Interviewer: The target is a phage tail assembly protein from Comamonas.

Target sequence: MSNKTVENNDNSKSVTLDTPLTLPSGTVITTVIVRKPSAGALRGLALSDLLRLQTDAIQTILPRVTEPMIVKQEVQNLDPADLVQLGTAVSSFLLPKADRADFQSE

Starting minibinder: SLEEMLEELLERLREIVRRSRSRAIRRIAELMYEILEILRDLLRRYGRRDERLRRFIEEVADSYEGHINQMERIVEEEERRARSQ

Modelled complex:
Amino acid sequence: MSNKTVENNDNSKSVTLDTPLTLPSGTVITTVIVRKPSAGALRGLALSDLLRLQTDAIQTILPRVTEPMIVKQEVQNLDPADLVQLGTAVSSFLLPKADRADFQSE
Amino acid sequence: SLEEMLEELLERLREIVRRSRSRAIRRIAELMYEILEILRDLLRRYGRRDERLRRFIEEVADSYEGHINQMERIVEEEERRARSQ
Repeated sequence: MSNKTVENNDNSKSVTLDTPLTLPSGTVITTVIVRKPSAGALRGLALSDLLRLQTDAIQTILPRVTEPMIVKQEVQNLDPADLVQLGTAVSSFLLPKADRADFQSE
Repeated sequence: SLEEMLEELLERLREIVRRSRSRAIRRIAELMYEILEILRDLLRRYGRRDERLRRFIEEVADSYEGHINQMERIVEEEERRARSQ
């Protein structure tokens, strides 16, 4: 039984936007799934900038981790409160669990 | 102390979750609570021996304090508007 990758949804968080995002197509996005960033998704980004909620870092990573994908051009159309909400959701995945003996190993 | 600051921020976040009528504000506060809880545990376990970790935690706490201040102002405004209905 090797379903652990498919059934492990602990690696995503659902975020309901306070201000739904209307795309140029007319499509309205109201709920966004934020996925746990892979090492590849973090390329070029400092974890400290993400955890500190630096706007530039949040805007850079969001296209890499959102479903539906919020492309870079549309990230700048997000309401600021939703930008912070999404950035905080990303940041919530970035820390190892501290209550284990194996801090650095995860 | 940094540990005292983290405890204060965690309590303020709990109050924001309880008081706010805004879904986004409550969600931000919940997520920040999760992050600060982990940082507090890391500070307790490793903070004496790891100055880089301590300074990192301090920088995050300072950033979050700014957001918490703003969320508290929004909550207070929500409560004022509810009284004047």

Designer: Every structure and outcome here is a computed prediction, with nothing measured at the bench.

Interviewer: What happens with M32→L and S63→G in the binder?

Designer: The modelled interface deteriorates sharply. In the parent, M32 on helix 2 grazes target L53 and T88, while S63 on helix 3 rests against target R52 and hydrogen-bonds to its backbone. The variant has no reliable placement, and neither replacement can be blamed alone.

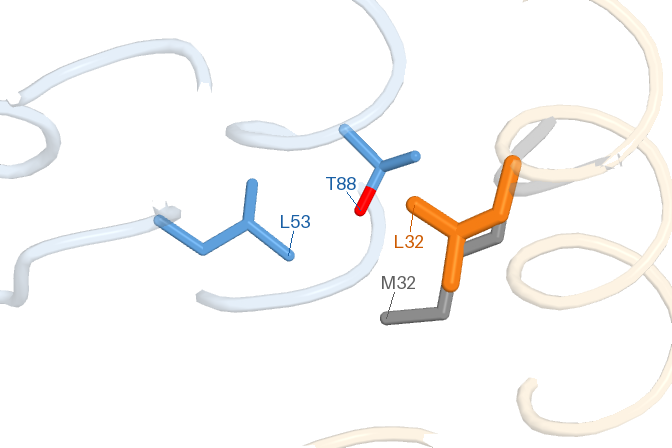
M32→L near target L53 and T88, with the old side chain gray, the new one orange and target residues blue. Here and below, any dashes link polar atoms that lie close in one sampled model; the description keeps to bonds found in a majority of the models.

Interviewer: And I38→M with R45→H?

Designer: That pair is computed to be unfavorable. Methionine keeps isoleucine's contact with target L95. Further along helix 2, R45 hydrogen-bonds to the backbone of target A98 and R100, whereas the shorter histidine just leans on A98. Those lost bonds may contribute.

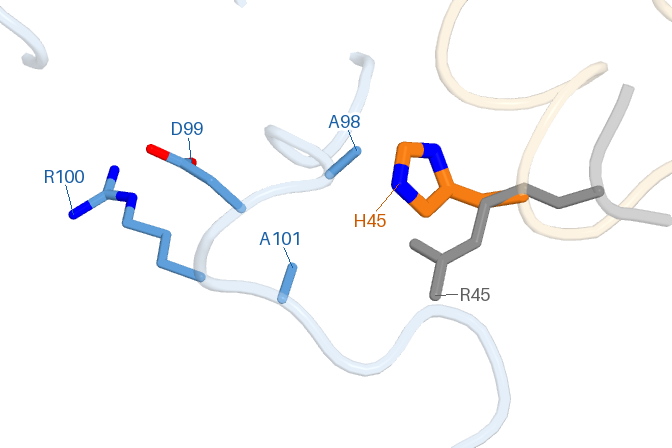
R45→H beside target A98, D99, R100 and A101.

Interviewer: What about I28→R?

Designer: It is far less likely to bind, by the model. I28 on helix 2 sits against target V84 and Q85, and with arginine no dependable pose emerges. A long, charged side chain probably fits poorly against that valine.

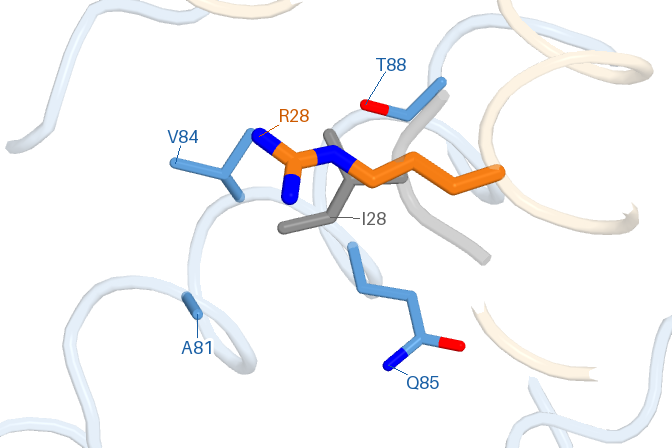
I28→R with target A81, V84, Q85 and T88.

Interviewer: How do R23→H and I35→L fare?

Designer: They are computed to be strongly unfavorable. On the parent's helix 2, R23 lies against target T16, and I35 against target S91 and S92. The variant cannot be placed with confidence, so the cause stays unresolved.

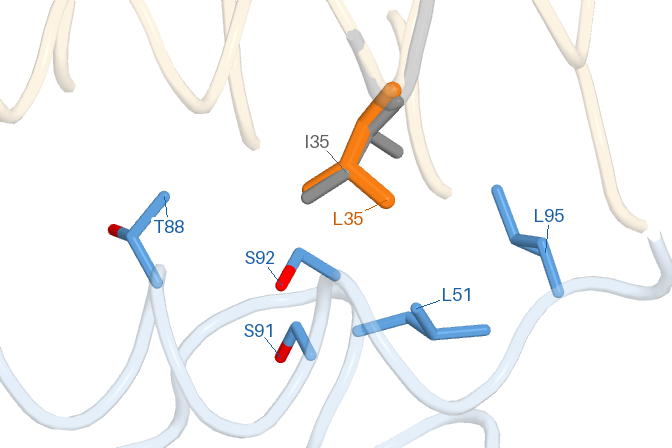
I35→L among target L51, T88, S91, S92 and L95.

Interviewer: And I38→L with E59→D?

Designer: The modelled interface deteriorates, and the pose becomes uncertain. In the parent, I38 meets target L95, and E59 on helix 3 forms a salt bridge with target R52. Aspartate's shorter reach or leucine's different branching could be responsible.

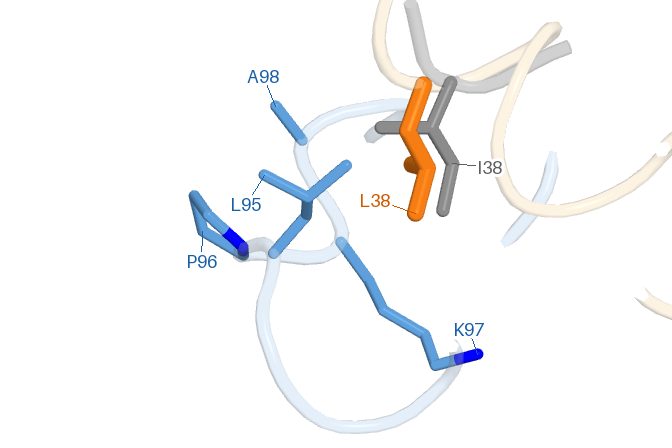
I38→L near target L95, P96, K97 and A98.

Interviewer: What does D41→G do?

Designer: It makes the design far more likely to bind, by the model, and this variant becomes the parent. D41 on helix 2 only brushes target A98, and glycine has no stable contact, so the contacts don't explain the gain. Perhaps removing a charged side chain lets that target loop settle more easily.

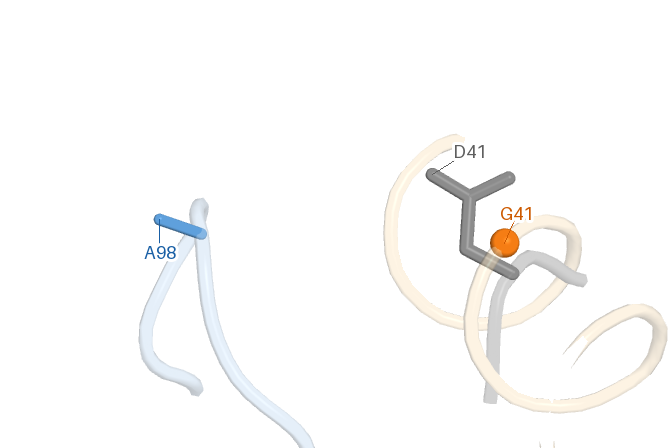
D41→G beside target A98.

Interviewer: What about L39→N with Y64→F?

Designer: The modelled interface deteriorates badly, leaving no trustworthy pose. L39 on helix 2 normally touches target L95, a hydrophobic partner ill suited to asparagine. Y64 on helix 3 lies against target L53 and hydrogen-bonds to the backbone of target L51, and phenylalanine lacks its hydroxyl. Either change could matter.

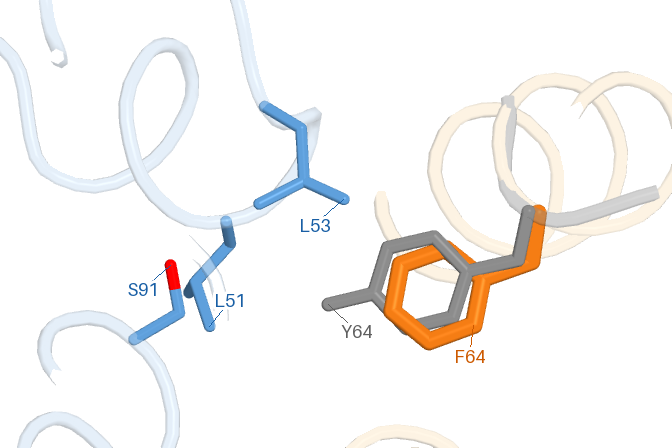
Y64→F, laid onto the earlier design's pose, with target L51, L53 and S91.

Interviewer: And binder L53→H together with S63→G?

Designer: This is computed to be highly unfavorable. Neither residue at binder position 53, on helix 3, holds a target contact, while glycine gives up both of serine's interactions with target R52. Binder A24 also loses its backbone hydrogen bond to target D18, and binder L31 its contact with target K13. Glycine may loosen helix 3, but neither variant containing S63→G isolates it.

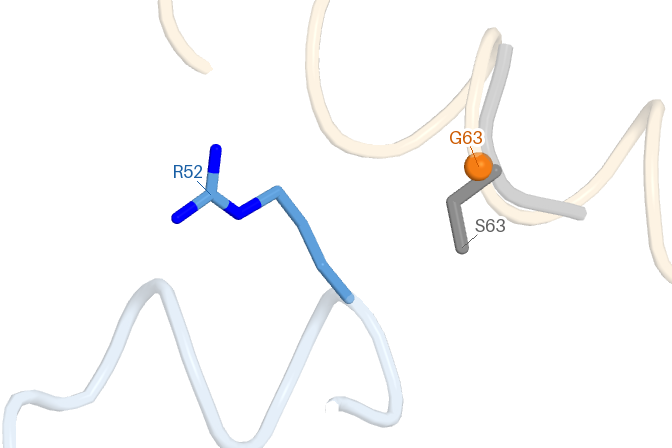
S63→G beside target R52.

Interviewer: How about S22→R with G66→Q?

Designer: The modelled interface improves, and both replacements pass into the parent. In a binder loop, S22's hydrogen bond to target D18 becomes a salt bridge from arginine. Position 66 has no lasting target contact either way, though glutamine may steady helix 3, where V60 now meets target L51. The credit belongs to the pair.

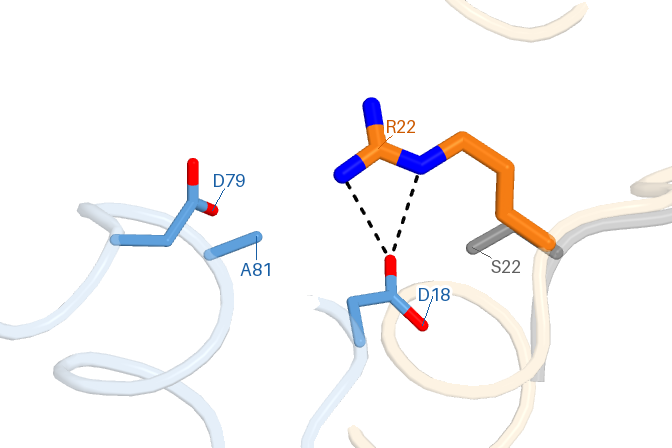
S22→R with target D18, D79 and A81.

Interviewer: What comes of I38→F?

Designer: By the model, binding becomes much less likely. Phenylalanine still touches target L95 and adds target P96, but binder L39 comes away from L95. The A24 bond to target D18 and the L31 contact with target K13 also go, suggesting that the ring disturbs the seating of helix 2.

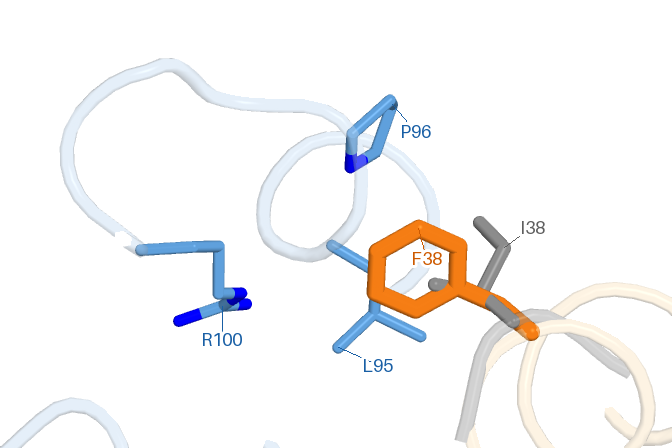
I38→F near target L95, P96 and R100.

Interviewer: And E37→S with H67→L?

Designer: Together they are computed to be unfavorable. Position 37 on helix 2 has no persistent target contact before or after. H67 on helix 3 rests on target V84, whereas leucine only skims target V84 and L53. Binder V60 also leaves target L51, and S63 loses its hydrogen bond to target R52.

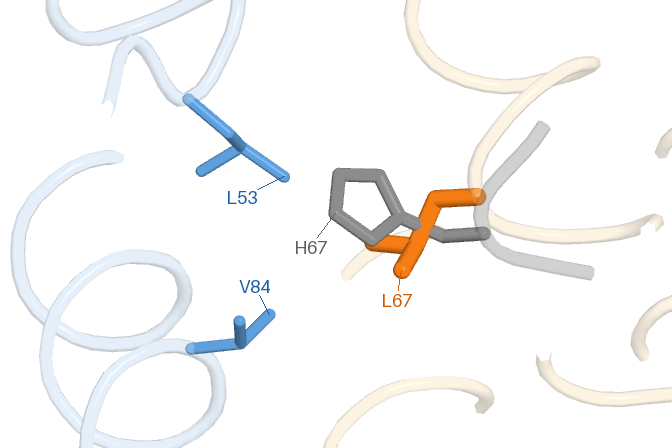
H67→L beside target L53 and V84.

Interviewer: What about L42→M and Y46→R?

Designer: The variant is about as likely to bind as the parent, by the model, so the parent stays. On helix 2, L42 contacts target F103 and Y46 contacts target A101. Neither new residue keeps its partner, which suggests these contacts are dispensable.

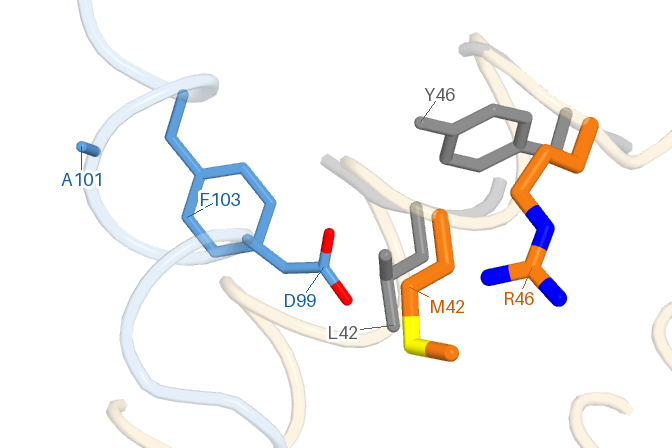
L42→M and Y46→R with target D99, A101 and F103.

Interviewer: And S63→A?

Designer: It is computed to be roughly neutral and is not kept. Alanine still sits against target R52 without the hydrogen bond, and binder V60 loses target L51. Neither interaction therefore seems essential. Unlike glycine, alanine retains a small side chain and favors a helix, which may be enough.

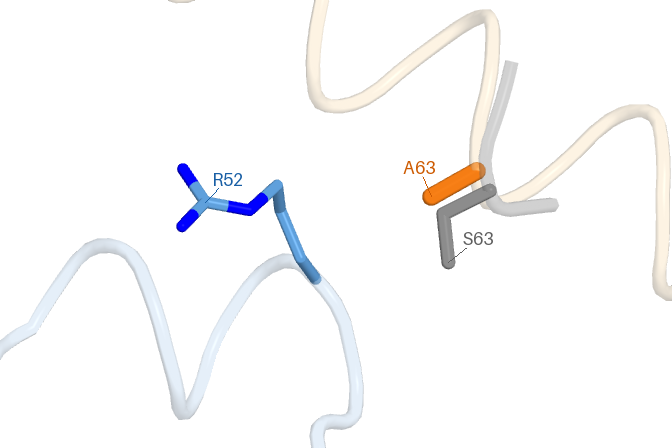
S63→A beside target R52.

Interviewer: What does E37→S do alone?

Designer: The modelled interface holds about level, and the parent stands. Neither side chain engages the target steadily. That points to H67→L as the likely cause of the earlier pair's decline.

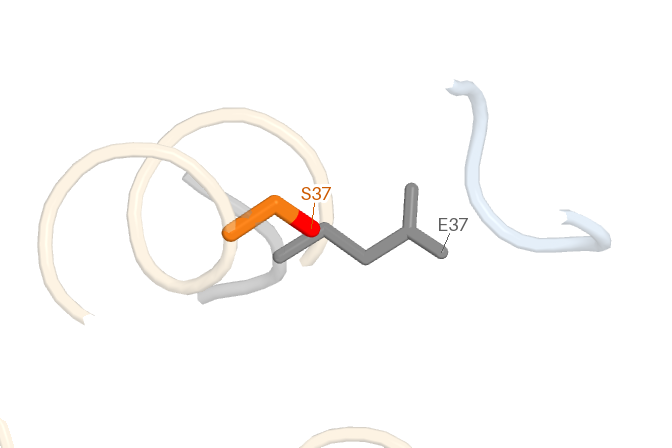
E37→S, with no target residue close enough to be drawn.

Interviewer: How about R22→T?

Designer: This variant is less likely to bind, by the model. The salt bridge to target D18 dwindles to a glancing touch from the short, neutral threonine. That supports a contribution from arginine's charge and reach.

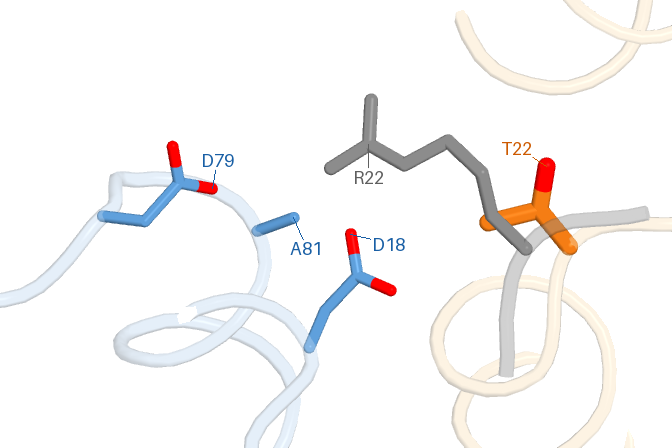
R22→T with target D18, D79 and A81.

Interviewer: And I38→W?

Designer: The modelled interface deteriorates severely. Tryptophan keeps target L95 and reaches target D99, but the binder shifts, losing A24's bond to target D18 and L39's contact with L95. As with phenylalanine, the extra bulk seems to cost contacts elsewhere.

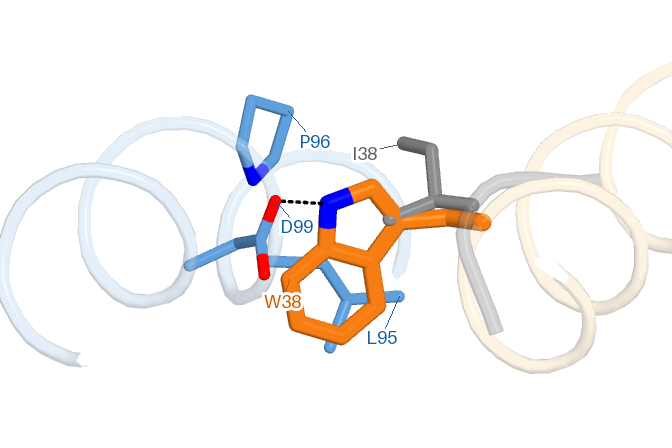
I38→W near target L95, P96 and D99.

Interviewer: Which design comes out best overall?

Designer: The one carrying D41→G, S22→R and G66→Q. By the model, it is far more likely to bind than the starting design, and its interface is predicted with confidence.

Final sequence: SLEEMLEELLERLREIVRRSRRRAIRRIAELMYEILEILRGLLRRYGRRDERLRRFIEEVADSYEQHINQMERIVEEEERRARSQ

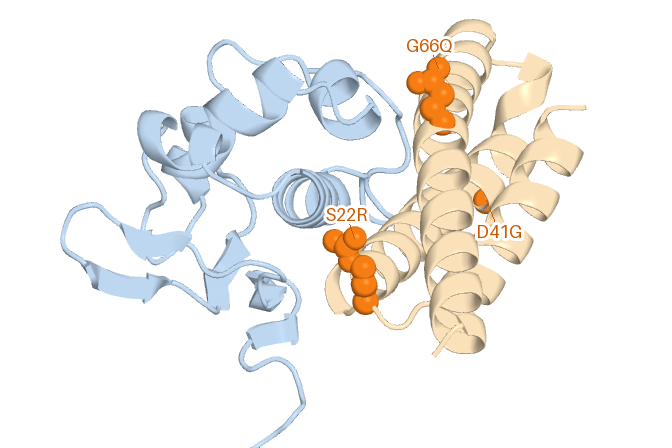
The whole final complex, with the target pale blue, the binder pale orange and side chains that differ from the start as orange spheres.

Interviewer: So what does this target want from a binder?

Designer: The predictions favor an aliphatic face on helix 2: I28 against target V84 and Q85, L31 against target K13, T88 and A89, I35 against target S91 and S92, and I38 and L39 against target L95. Complementary charges flank it, with R22 pairing with target D18 and E34 with target K13. Glycine is strongly preferred to aspartate at binder position 41.

On helix 3, the favored design sets F56 against target S48 and L51, Y64 against target L51 and L53, and H67 against target V84. Binder position 63 accepts serine or alanine, and positions 37, 42 and 46 tolerate the replacements tried.

In the binder, the predictions argue against arginine at 28, large aromatic rings at 38, threonine at 22 and probably leucine at 67. Glycine at 63, asparagine at 39 and phenylalanine at 64 also deserve caution, though that evidence comes only from paired replacements.